# A nanobody against a bacterial PIN domain-containing protein

A tryptophan sits on a helix of this bacterial PIN domain-containing protein, in a hydrophobic patch bordered by charged side chains. The binder is a 117-residue nanobody. All structures and changes in binding here are computed predictions, unconfirmed by measurement.

Target sequence: MNNFPNYVLDTNIFVSALLFKNSQPRQALDKARHQGNILMSQAIWQEIIQVLARPKFEKYVTAIERDLFLGWLAESVNFIEISKTIVACRDAKDDKFLELAVNGDAELIVSGDEDLLILNPFQEIAIVTVRQFLEME

Starting nanobody: EVQLVESGGGLVQPGGSLRLSCAASGGTISNDVMGWFRQAPGKEREFVAAIRVDLSYAAYADSVKGRFTISADNSKNTAYLQMNSLKPEDTAVYYCAKISFGSNYDWGQGTLVTVSS

Backbone model:
């Protein structure tokens, strides 16, 4: 049916990949981009921007570095319009990852968030940690 | 500690081209942002272009977009700025910068570009 897997990554994977170039989150971002399509929604995109705008990151990331990463990321992801809502997570803010995965027909969600991981599998969508994702063939 | 040495500046007529080089020593550029900035007499230093070397992704100031190209060659540990269609307004001292996480800038000493009609 589909020859290209669709992946959802949680917000912290993107933020950590920017900050730590030799980290497992960066390796996961690179693997997902190389092997399939990284899905994105407007809600998750805005969350990434809001997290990176926090003052505590000014000491770690210059505006130039952030803008280059965001520009690259916007060209590297597939934006999906959300039409089906999902209410399933203990923390409602995490529902957006399930919404993206369902609306985008994702094969899996990569996250370290226990509130998402306890729902594995969600509607036949696997929810795995970064380490588990990196260990997949 | 990284040391950066710019070269390739000089006098050129409007419409001409120059290629600036920024050779790095004492550290690699492969994991960093390399940038070019310029400072005209009596003005503040301004951004020209930057490349995130690990992503091969570049951004440009609006005033140079389409005319200048930044690139990097990891095997030579060198960043480049190709400047085409030069205008008198491009006259400035051009500085190379290596921008490391932690908001650390390493600067070169600058190379003068003069575009004279």

Numbering runs sequentially along each chain and follows no antibody scheme. Initially, the binder's CDR2 loop covers target Leu68 and Trp72 and reaches Lys21 and Arg26, while CDR3 lies against target Tyr60 and Thr62.

## The CDR3 edge and the CDR2 charges

With Ser103Phe, the binder is predicted to bind less avidly than the starting design. Binder Ser103, in CDR3, hydrogen-bonds to the backbone of target Glu58. A phenylalanine side chain cannot do this and may be too bulky, though the mutant has no reliable pose to inspect.

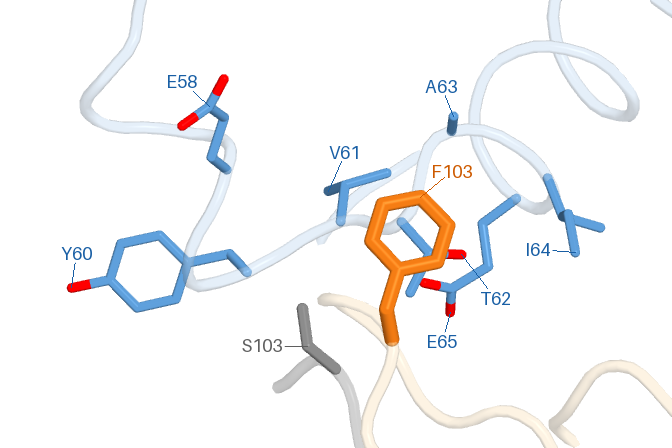
Ser103Phe overlaid on the earlier pose near target Glu58, Tyr60 and Thr62, with the old side chain gray, the new one orange and target residues blue. In every panel, a dashed line is a polar contact in that particular model; the discussion ignores those that don't recur across predictions.

For the Asp54His/Tyr105Ser mutant, predicted binding deteriorates sharply. Binder Asp54 touches target Lys21 and forms a salt bridge with Arg26, while binder Tyr105 rests on target Thr62. The mutant cannot be placed with confidence, and either the lost charge or the lost ring could be responsible.

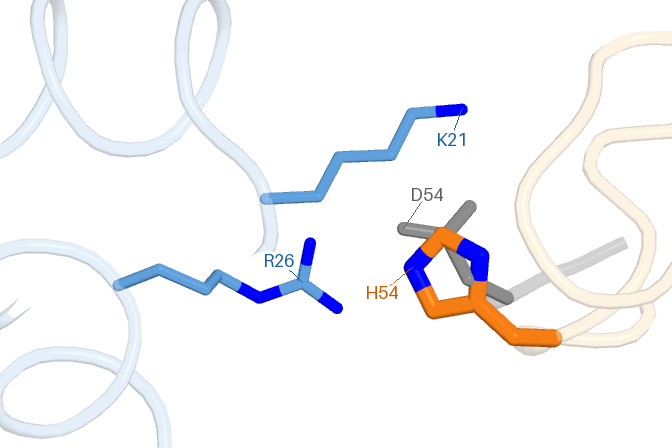
Asp54His overlaid on the earlier pose beside target Lys21 and Arg26.

Binding is evaluated for Tyr105Trp, which is predicted to hurt it. The larger indole may not fit where the binder's tyrosine meets target Thr62, but its contacts are uncertain.

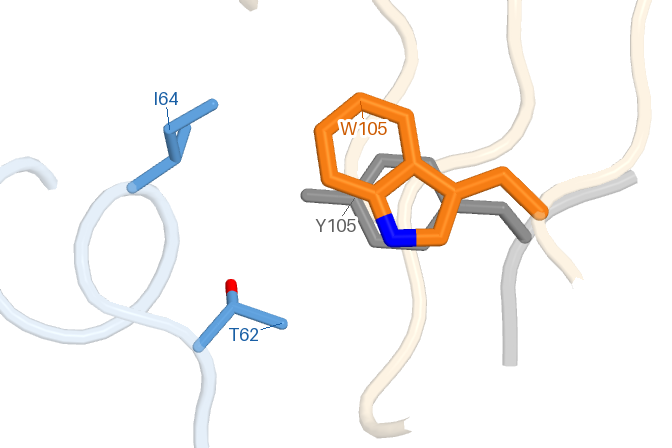
Tyr105Trp beside target Thr62 and Ile64.

After Arg52Glu/Tyr57Ile, the binder is expected to lose affinity relative to the running best, still the starting design. Binder Arg52 lies on target Leu68, close to the like charges of Lys21 and Arg26. Binder Tyr57 covers target Leu68, Gly71 and Trp72 and hydrogen-bonds to Glu75. No dependable pose emerges, and losing that broad aromatic contact could mask any effect of the charge reversal.

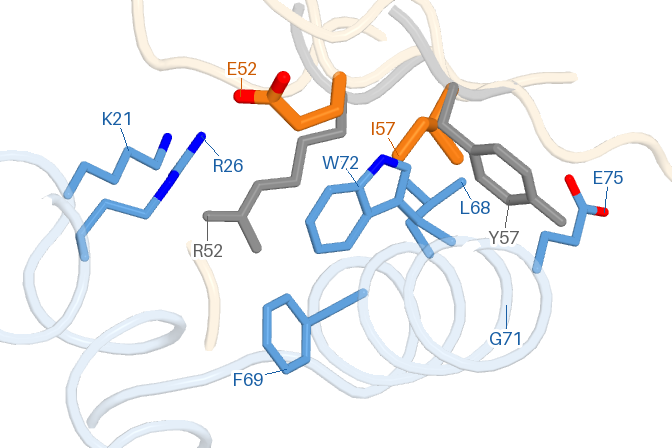
Arg52Glu/Tyr57Ile overlaid on the earlier pose near target Lys21, Arg26, Trp72 and Glu75.

## CDR2 around target Trp72 and Leu68

With Leu55Phe/Ala59Ile, the binder is predicted to bind far more avidly, and this mutant becomes the running best. Binder Leu55 contacts target Trp72, whereas Phe55 also reaches Arg26 and Phe69. Binder Ile59 settles against target Leu68, which alanine only grazes, and binder Asp54 loses its contact with target Lys21. Both larger side chains plausibly bury more hydrophobic surface, but their contributions cannot be separated.

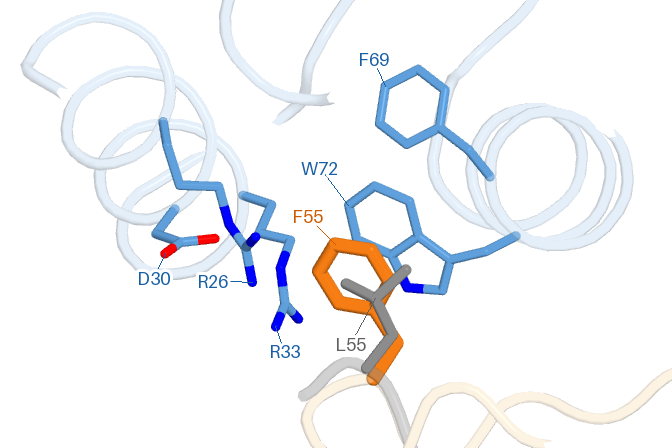
Leu55Phe among target Arg26, Phe69 and Trp72.

For the Arg52Met/Phe55Val mutant, modelled binding deteriorates. Binder Met52 sheds the positive charge and touches target Leu68 and Trp72, but Val55 keeps only Trp72 among the ring's partners. The backbone hydrogen bond from binder Gly102 to target Tyr60 also disappears. These losses seem to outweigh whatever methionine offers.

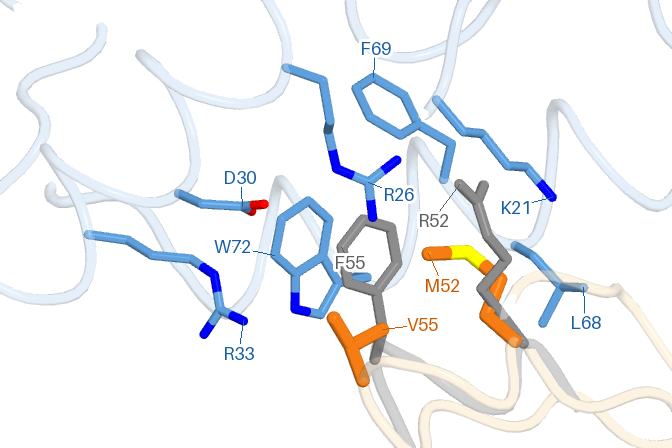
Arg52Met/Phe55Val near target Arg26, Leu68, Phe69 and Trp72.

Binding is computed for Asp54Ser, which hurts it badly. Serine cannot reproduce the salt bridge from binder Asp54 to target Arg26, and the mutant finds no convincing pose. This single replacement suggests that the charge pair matters.

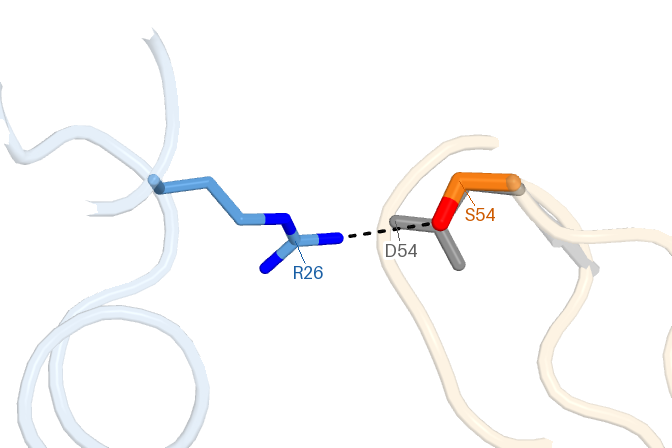
Asp54Ser beside target Arg26.

After Phe55Ser, the binder is expected to show a large loss in affinity. A small polar group presumably cannot replace the ring against target Arg26, Phe69 and Trp72, although the new arrangement is unresolved.

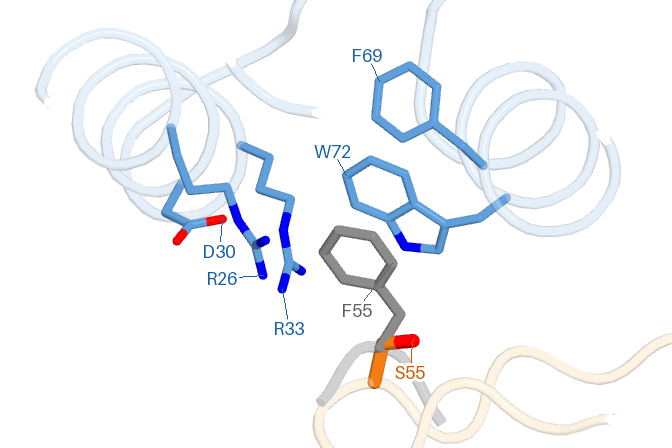
Phe55Ser overlaid on the earlier pose among target Arg26, Phe69 and Trp72.

With Ile59Phe, the binder is predicted to bind much less avidly. Binder Ile59 fits against target Leu68, where a rigid aromatic ring may be too large. There is no trustworthy pose to confirm such crowding.

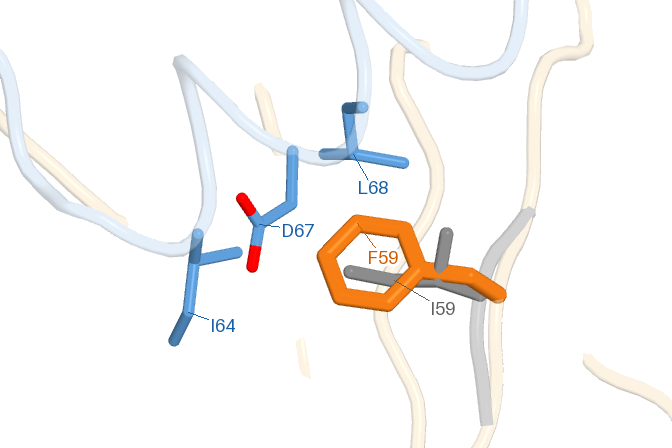
Ile59Phe overlaid on the earlier pose near target Ile64, Asp67 and Leu68.

## Around target Thr62, Lys21 and Arg26

For the Tyr105Phe mutant, predicted binding deteriorates greatly. In the running best, binder Tyr105 only brushes target Thr62 and Ile64, while phenylalanine sits against Thr62. The result points to a role for the hydroxyl, but the contacts do not explain it.

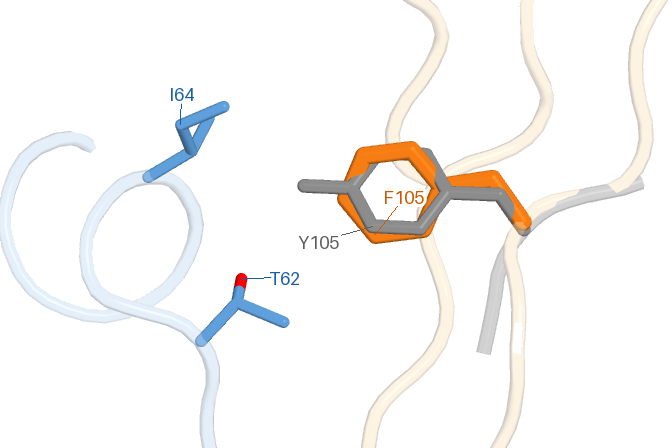
Tyr105Phe beside target Thr62 and Ile64.

Binding is modelled for Arg52Lys, which neither helps nor hurts appreciably, so the running best keeps arginine. Lysine still leans on target Leu68 and still holds a positive charge near Arg26, leaving the chemistry much the same.

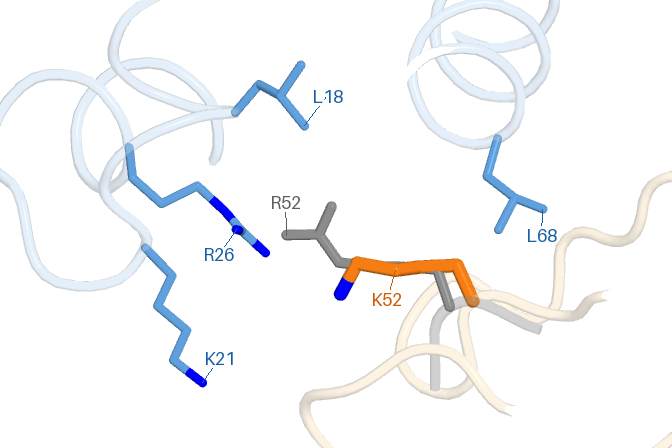
Arg52Lys near target Lys21, Arg26 and Leu68.

After Ser103Ala, the binder is expected to gain affinity over the running best, and the replacement is carried forward. By now binder Ser103 only skims target Glu58 and Thr62, without its original hydrogen bond. Alanine lightly touches these and target Lys59 and Tyr60, while binder Tyr57 loses its hydrogen bond to target Glu75. Removing an unpaired hydroxyl may lower the cost of shedding water, but these faint contacts give no clear explanation.

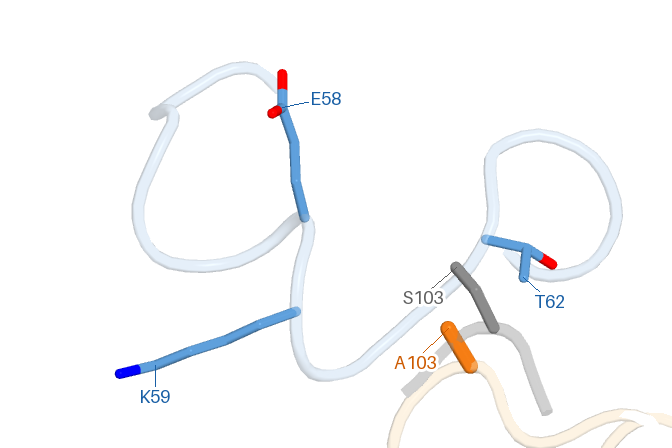
Ser103Ala near target Glu58, Lys59 and Thr62.

With Arg52Asp, the binder is predicted to bind far more avidly, giving a new running best. Binder Asp52 retains contact with target Leu68 and removes the positive charge near Lys21 and Arg26. It makes no salt bridge itself, so relief of repulsion is a likely reason, consistent with lysine changing little. Elsewhere, binder Phe55 regains contact with target Phe69 and binder Tyr57 recovers its bond to target Glu75, though binder Asp32 loses a salt bridge to target Lys21. The earlier glutamate and methionine at position 52 each came with the loss of an aromatic ring, which may have hidden a benefit.

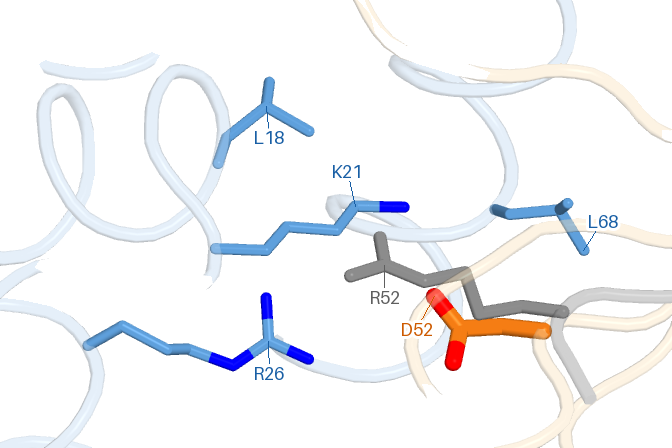
Arg52Asp near target Lys21, Arg26 and Leu68.

## CDR2 along the target helices

For the Ala50Val mutant, computed binding deteriorates. Binder Ala50 scarcely reaches target Ile64 and Leu68. Valine presses on both, but the binder's framework Phe47 loses its contact with target Ile64, suggesting that the added bulk displaces useful packing.

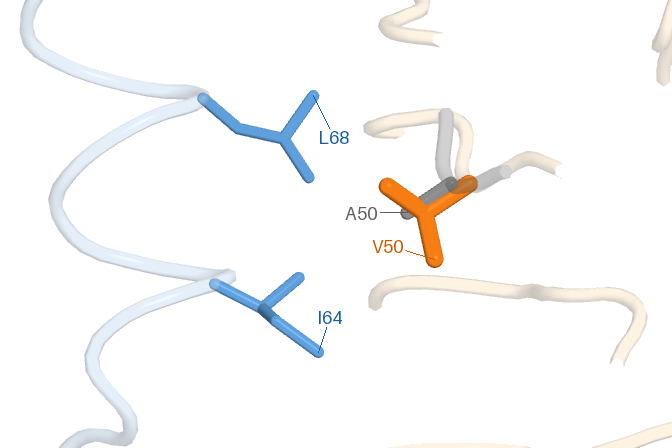
Ala50Val beside target Ile64 and Leu68.

Binding is evaluated for Asp54Glu/Ile59Val, which is predicted to hurt it. Binder Glu54 keeps the salt bridge to target Arg26, but its longer side chain approaches the like charge of Asp30. Binder Val59 still meets target Leu68, with less hydrophobic surface to offer. Either replacement could account for the loss.

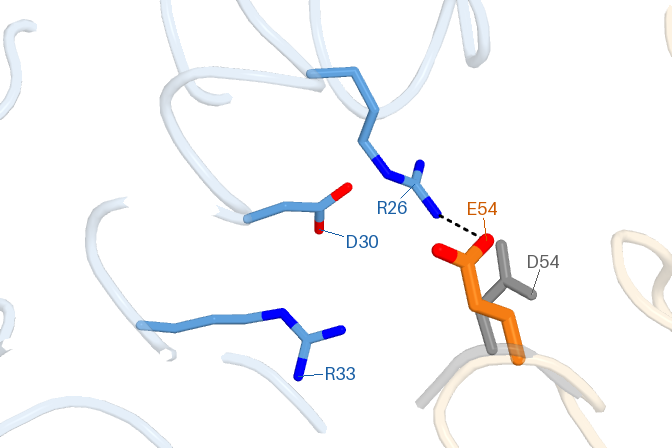
Asp54Glu near target Arg26, Asp30 and Arg33.

After Ala50Trp, the binder is expected to show a steep loss in affinity. The mutant has no well-defined pose. Together with the valine result, this suggests there is little room beside target Ile64 and Leu68.

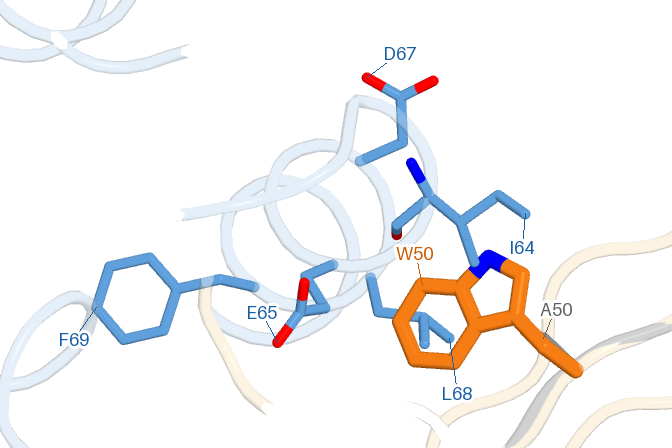
Ala50Trp overlaid on the earlier pose near target Ile64, Glu65 and Leu68.

With Ile59Leu, the binder is predicted to bind about as before, and the running best keeps isoleucine. Leucine preserves the contact with target Leu68 and adds Asp67, so either aliphatic shape of this size appears acceptable.

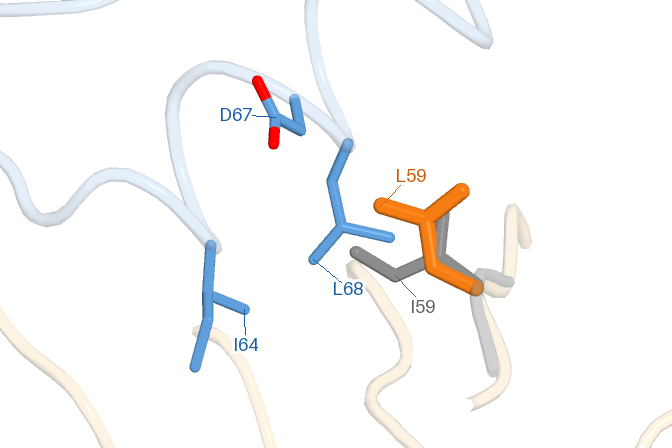
Ile59Leu near target Ile64, Asp67 and Leu68.

## The whole interface

The best design overall carries Arg52Asp/Leu55Phe/Ala59Ile/Ser103Ala. It is predicted to bind far better than the start, through a confidently modelled interface.

Final nanobody: EVQLVESGGGLVQPGGSLRLSCAASGGTISNDVMGWFRQAPGKEREFVAAIDVDFSYAIYADSVKGRFTISADNSKNTAYLQMNSLKPEDTAVYYCAKISFGANYDWGQGTLVTVSS

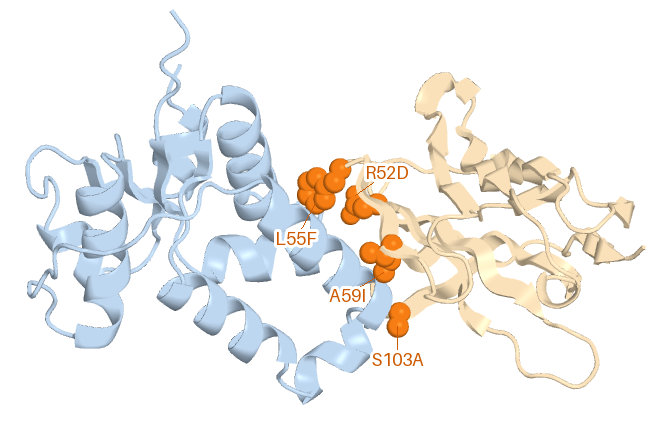
The final complex, with the target pale blue, the binder pale orange and side chains that differ from the start as orange spheres.

The predictions favor a binder whose CDR2 covers the hydrophobic helix with two aromatic rings. Binder Phe55 lies against target Arg26, Arg33, Phe69 and Trp72, while binder Tyr57 covers target Leu68 and Trp72 and hydrogen-bonds to Glu75 and the Gly71 backbone. Isoleucine or leucine suits binder position 59. Near the target's basic patch, aspartate is favored at binder positions 52 and 54, the latter pairing with target Arg26.

In CDR3, the predictions favor alanine at 103 and tyrosine at 105. Other contacts are present but untested: binder Phe37, Phe47 and Ile99 surround target Ile64, binder Val33 meets target Glu65 and Leu68, and binder Phe101 reaches target Leu19, Phe20 and Tyr60. The backbones of binder Asn31 and Gly102 hydrogen-bond to target Lys21 and Tyr60, respectively.

On the binder, the predictions argue against a positive charge at 52, losing the acid at 54, a small side chain at 55, anything bulkier than alanine at 50, aromatic rings at 59 or 103, and even conservative replacements of Tyr105.